Mutating a minibinder against CheD

The binder covered a patch of strands, loops and a short helical stretch on the probable chemoreceptor glutamine deamidase CheD from Fictibacillus. It was a 79-residue helical minibinder that met this surface mainly with its first two helices. All structures and changes in binding were computed, and none was confirmed by measurement.

Target sequence, possibly one domain of the protein: MDVKTVKIGLSELGFGAGSTVLRTTGLGSCVGLVLYDADKKLSGMAHIMLPHSSLARSREINEAKYADTAIKRLVFGLEEMGSRRKALRAKIAGGAEMFQMVDQSYAMRIGPRNVEAIKSGLKEWEIPLIAEHTGGSKGRTIEFDTDTCELQIKIVHQGELVI

Starting binder: DEEEDEEIDYQSRLPEAEAKLEILLVDVPISEDEAKDIEEIIKLLEEAIKYAEKKGENVGNEKKLVKKGKALLKKLKKK

Computed backbone of the complex, before any changes:
Amino acid sequence: MDVKTVKIGLSELGFGAGSTVLRTTGLGSCVGLVLYDADKKLSGMAHIMLPHSSLARSREINEAKYADTAIKRLVFGLEEMGSRRKALRAKIAGGAEMFQMVDQSYAMRIGPRNVEAIKSGLKEWEIPLIAEHTGGSKGRTIEFDTDTCELQIKIVHQGELVI
Amino acid sequence: DEEEDEEIDYQSRLPEAEAKLEILLVDVPISEDEAKDIEEIIKLLEEAIKYAEKKGENVGNEKKLVKKGKALLKKLKKK
Repeated sequence: MDVKTVKIGLSELGFGAGSTVLRTTGLGSCVGLVLYDADKKLSGMAHIMLPHSSLARSREINEAKYADTAIKRLVFGLEEMGSRRKALRAKIAGGAEMFQMVDQSYAMRIGPRNVEAIKSGLKEWEIPLIAEHTGGSKGRTIEFDTDTCELQIKIVHQGELVI
Repeated sequence: DEEEDEEIDYQSRLPEAEAKLEILLVDVPISEDEAKDIEEIIKLLEEAIKYAEKKGENVGNEKKLVKKGKALLKKLKKK
């Protein structure tokens, strides 16, 4: 059975079914958010760059770029594919701090803000967070296997793990 | 393996630097100490832009962000 890999770029999102692997790379302060339905083998992944759509500088909002709008897009997309909202579960990775800055304000701590915003949004949508690998100072590549619901994480200069 | 790690490290750094500047450009009040942080962020972005240019990547939008960041920094230093 052939495995399909769907590549998700910066500030993008995408979906998978069955034997599909969702992949994104370059997760520094960005967070890779996966929503999935284990019973129906449906998944969605977003590469989130910023915590809130209120930070948008243009009139046209890329909804995949911001945590609040990306969660909504993933939920509605999975429901359109046949999932029930209460069946959805989440896994996240990323939210690092790639720049060591002395005495920076919380406003400038993009990684932690992204993680906090996503967790807040998941609670608001009543979606359980099953596993996370967040923080630190190193970039990550992640792959979510829709069939097994495993999230493989490759960490720059360290190695790999599965959550 | 080492080349792949360098590429992922570059891909991870640039969006964070861009995000920091985007937040500052939403006209958030900042202190003199934060102005020094902006200067550091701009230097890191310029290094990332040079790296991307060596790889033949289009960095036009990133250069515009750096220009806006430098303008912000100049405005802050006049105070």

Each candidate was made from and compared with the reference, the best design up to that point. Residues belong to the binder unless marked as the target's.

Candidate 1. D37E lengthened a helix 2 acid that rested on target M101. With this mutation, engagement with the target was predicted to be preserved. E37 still lay against M101, suggesting room for either acid. The starting design remained the reference.

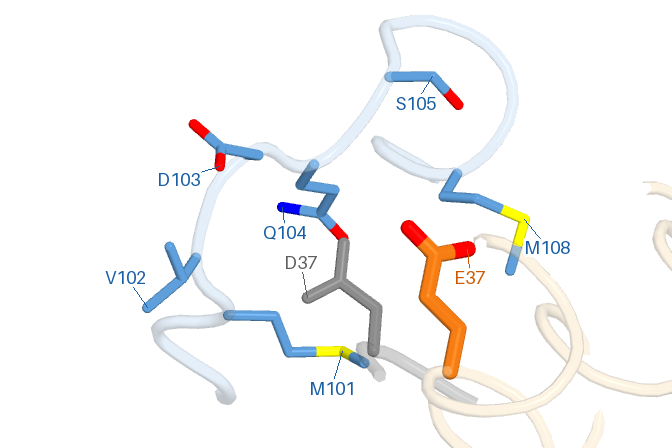
D37E near target M101, V102 and D103, with the old side chain gray, the new one orange and target residues blue. Dashes in these pictures mark polar contacts in a single prediction; the discussion ignores those that don't recur across predictions.

Candidate 2. I23Y replaced a helix 1 isoleucine that contacted target L55 and I110. The mutation weakened predicted affinity and was dropped. Y23 kept those partners and hydrogen-bonded to target R113, but A19 lost target L50. The bulkier ring may have disturbed the neighboring fit.

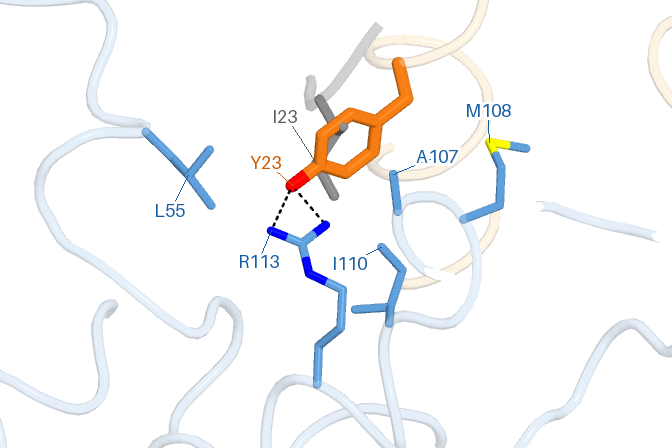
I23Y with target L55, I110 and R113.

Candidate 3. E40Y changed a helix 2 glutamate lying against target M101. The variant was expected to bind on par with the reference and was not kept. Y40 touched the same methionine and found no new partner, so the ring apparently added little.

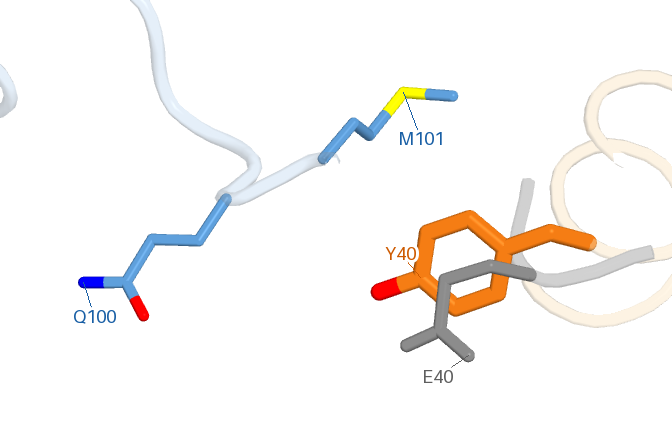
E40Y beside target Q100 and M101.

Candidate 4. K68R altered a helix 3 lysine close to the like charge of target R57. The complex was predicted to form about as readily, and the reference stood. R68 was still positive and still near R57, presumably leaving any repulsion in place.

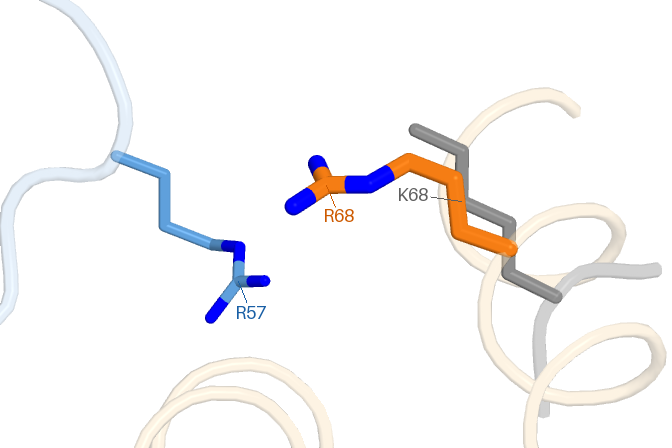
K68R near target R57.

Candidate 5. E22G removed a helix 1 side chain that formed a salt bridge with target K65. Introducing it decreased predicted affinity, and it was discarded. The model could not place this binder reliably. Losing an acid beside a basic patch may have mattered, as may glycine's tendency to loosen a helix.

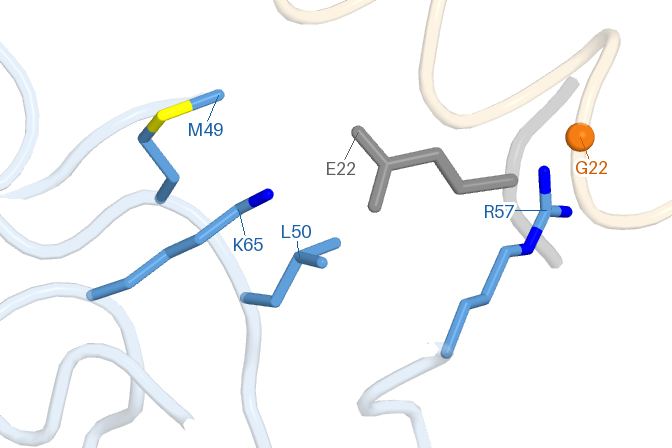
E22G with target R57 and K65.

Candidate 6. D27K reversed the charge of a loop residue with no stable target contact. Engagement was predicted to be enhanced, and this became the reference. K27 formed a salt bridge with target D103, while I23 reached target M108 and D33 reached target V102. A base probably suited the approach to this acidic residue better, though the shifted packing could also have contributed.

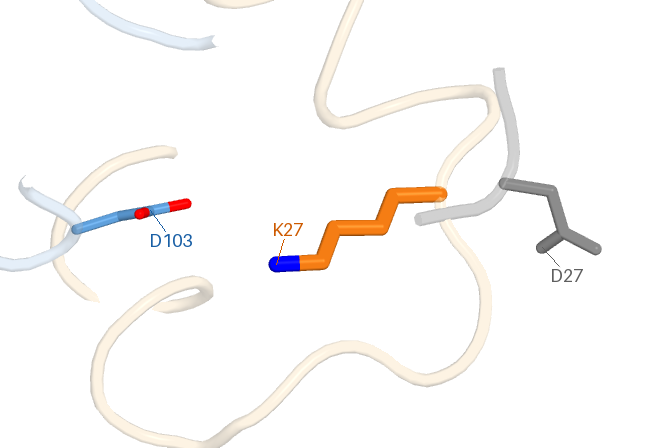
D27K and target D103, with the old binder laid onto the new pose.

Candidate 7. R13H replaced a helix 1 arginine resting on target M98 and F99. It left predicted affinity essentially as it was and was not adopted. H13 covered the same residues, suggesting that packing mattered more here than a full positive charge.

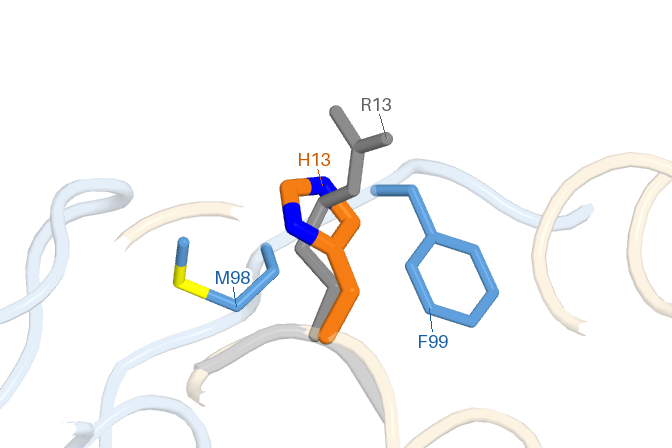
R13H against target M98 and F99.

Candidate 8. D37S shortened an aspartate that now contacted target M101 and V102 and hydrogen-bonded to the backbone of target V102 and D103. Modelled binding was on par with the reference, which stayed. S37 only grazed M101, and the bridge from K27 to target D103 disappeared, while E22 regained target K65. Either the lost interactions were dispensable or gains elsewhere offset them.

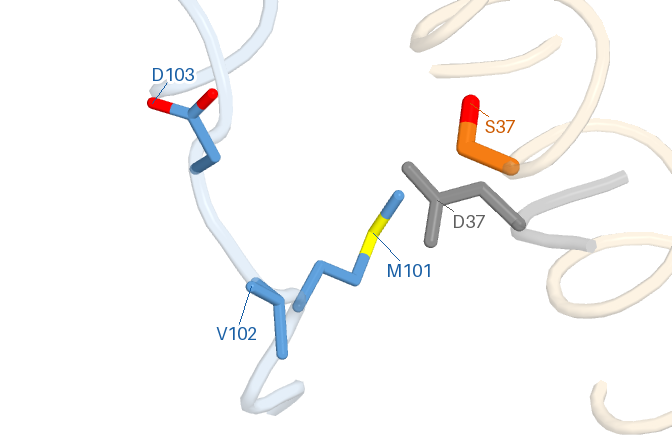
D37S beside target M101, V102 and D103.

Candidate 9. I8V trimmed a helix 1 residue that sat on target V156. The complex was expected to form about as readily, so the reference was unchanged. V8 held the same contact, and the smaller branched side chain seemed sufficient.

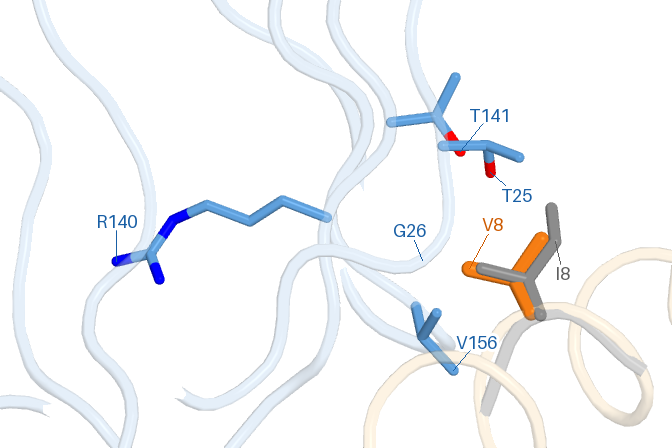
I8V near target R140, T141 and V156.

Candidate 10. K20L replaced a helix 1 lysine lying against target M101 and M108. Introducing it greatly increased predicted affinity, and it joined D27K in the reference. L20 kept both methionines and also engaged target F99 and I110. Leucine probably filled this hydrophobic cluster without the cost of drawing a charge out of water.

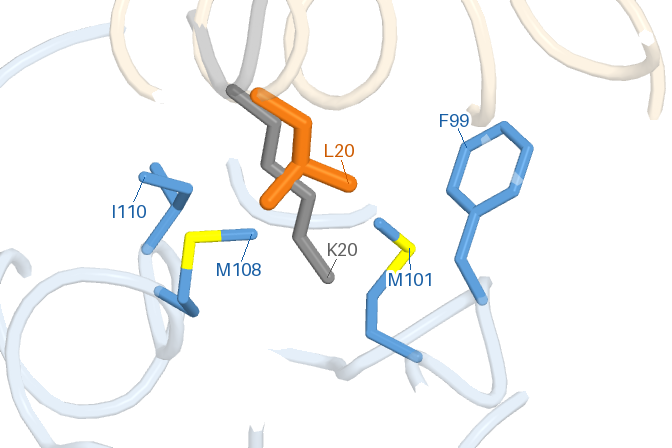
K20L among target F99, M101, M108 and I110.

Candidate 11. S12G removed a helix 1 side chain that contacted target G26 and M98. Engagement was predicted to be severely impaired, and the mutation was set aside. G12 merely brushed target G26 through S29 and M98, while E16 lost target I110 and I23 lost target M108. In this background, the helix may have settled less favorably without the serine.

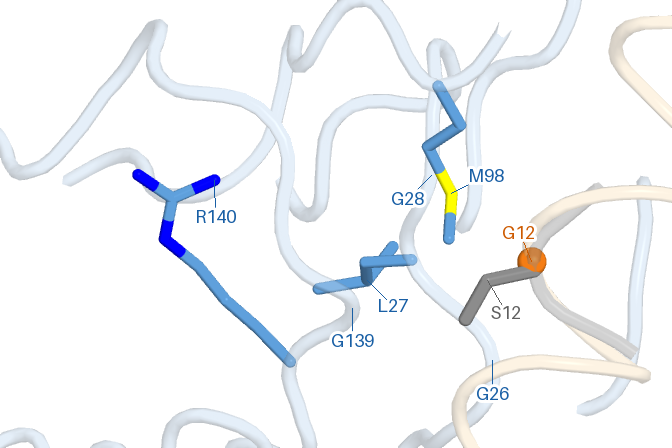
S12G near target G26, L27, G28 and M98.

Candidate 12. A17L/A19S/E22R/K27A changed alanines that touched target F99 and I110, respectively, along with the salt-bridge partners of target R57 and D103. The set sharply weakened predicted affinity and was rejected. No dependable bound arrangement emerged. Placing arginine near target R57 could have caused repulsion, but no single mutation could be blamed.

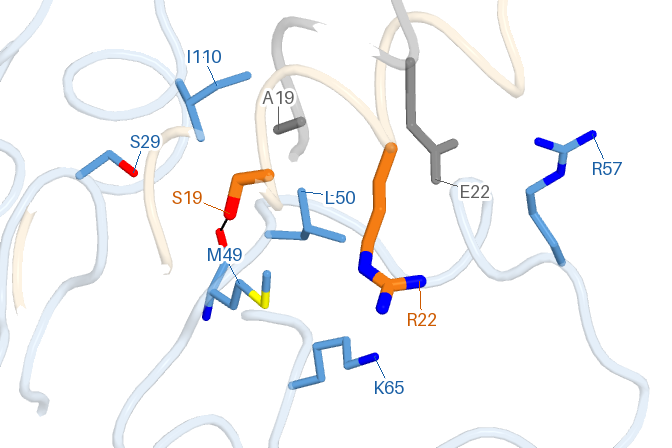
A19S and E22R with target L50, R57, K65 and I110.

Candidate 13. E16H replaced a helix 1 glutamate that contacted target S29, E97, F99 and I110 and hydrogen-bonded to the backbone of target M98. The variant was expected to bind far more weakly and was not kept. H16 retained the hydrogen bond, but it and A19 lost target I110, and P15 lost target C30 and M49. The rigid, largely neutral ring may have fitted this recess less well than a flexible carboxylate.

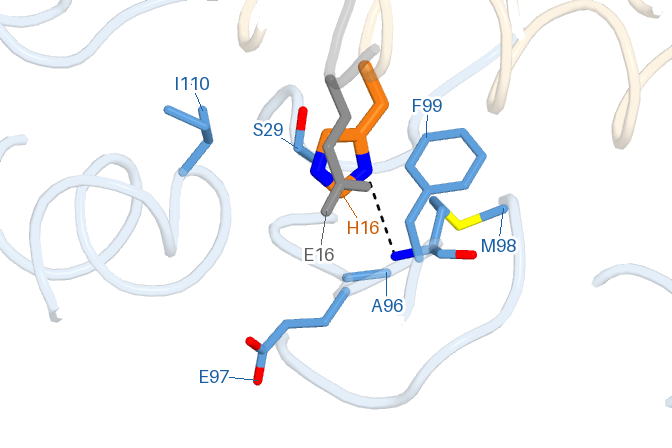
H16 and E16, the two sides of E16H, with target S29, E97, M98 and F99.

Candidate 14. V26D put an acid at a helix 1 position that by then had no lasting target contact. The complex was predicted to form much less readily, and valine was retained. D26 did form a salt bridge with target R57, so the contacts did not explain the loss. Aspartate's poor helix propensity, or its closeness to acidic E22, was a possible cause.

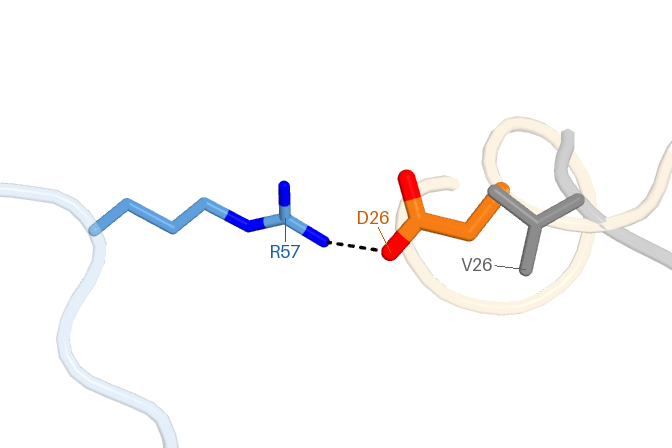
V26D beside target R57.

Candidate 15. D9Q changed a helix 1 aspartate that only skimmed target M98 and V156. Introducing it greatly decreased predicted affinity, and it was dropped. Q9 packed against both and hydrogen-bonded to the backbone of target S137 and G139, yet E16 lost target I110 and I23 lost target M108. The longer side chain may have gained its local contacts at the expense of the central fit.

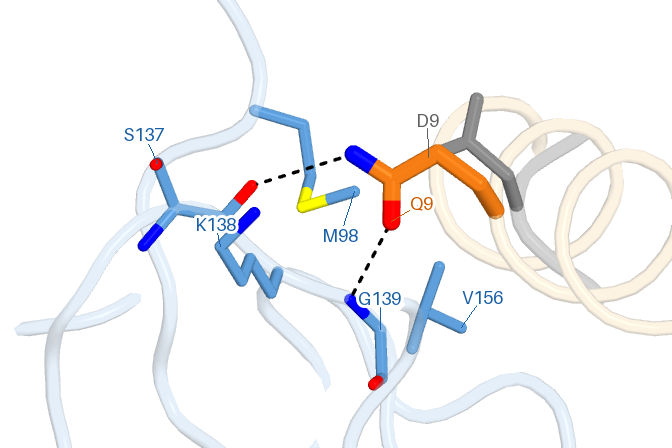
D9Q with target M98, S137, G139 and V156.

Candidate 16. E6N/I8V/S12G/I41L combined mutations in the first two helices. E6 had no consistent partner, I8 touched target V156, S12 touched target G26 and M98, and I41 touched target M101. Engagement was predicted to be enhanced, and the set entered the reference. N6 grazed target H157, V8 added target G139 and R140, G12 again made only light contact, and L41 added target F99. D9 also hydrogen-bonded to the backbone of target G139. Singly, I8V had been neutral and S12G very damaging in the predictions, so the gain probably depended on context. Smaller side chains together may have let helix 1 sit closer, but no mutation could be credited alone.

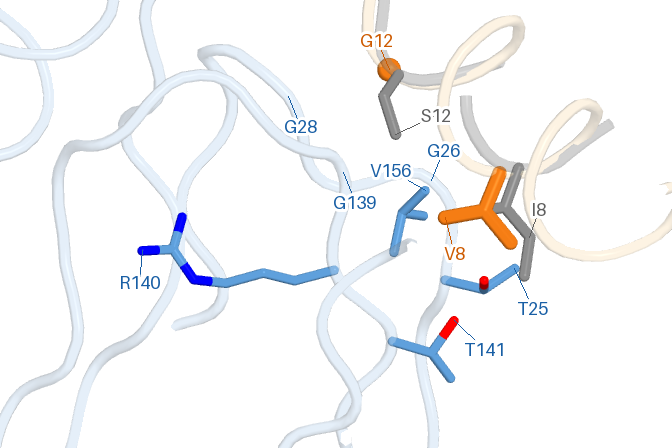
I8V and S12G with target G26, G28, G139, R140 and V156.

Candidate 16 was the best design overall, carrying E6N/I8V/S12G/K20L/D27K/I41L. Its interface was modelled with confidence, and its predicted binding was far stronger than that of the starting design.

Final binder: DEEEDNEVDYQGRLPEAEALLEILLVKVPISEDEAKDIEELIKLLEEAIKYAEKKGENVGNEKKLVKKGKALLKKLKKK

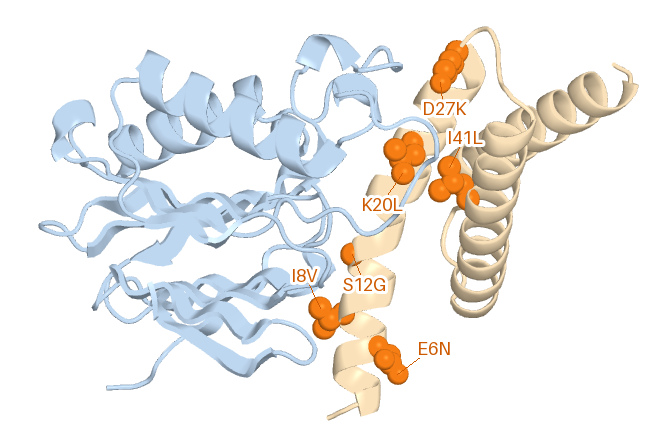
The whole final complex, with the target pale blue, the binder pale orange and side chains that differ from the start as orange spheres.

The predictions favored, above all, nonpolar cover for target F99, M101, M108 and I110. Leucine at binder position 20 was central, surrounded by A17, A19, I23, L24, L41 and L44. They also favored glutamate at 16 against the backbone of target M98, an acid at 22 near target R57 and K65, and lysine at 27 toward target D103. Near target G139 and V156, they favored a branched hydrophobic residue at 8 and the short aspartate at 9. Positions 13, 37, 40 and 68 tolerated the replacements tried.

The predictions argued against lysine at 20, tyrosine at 23, histidine at 16, glycine at 22, aspartate at 26 and glutamine at 9. Glycine at 12 was favored only alongside its companion mutations. An extra hydrogen bond or salt bridge was not enough to improve predicted binding, particularly when packing elsewhere gave way.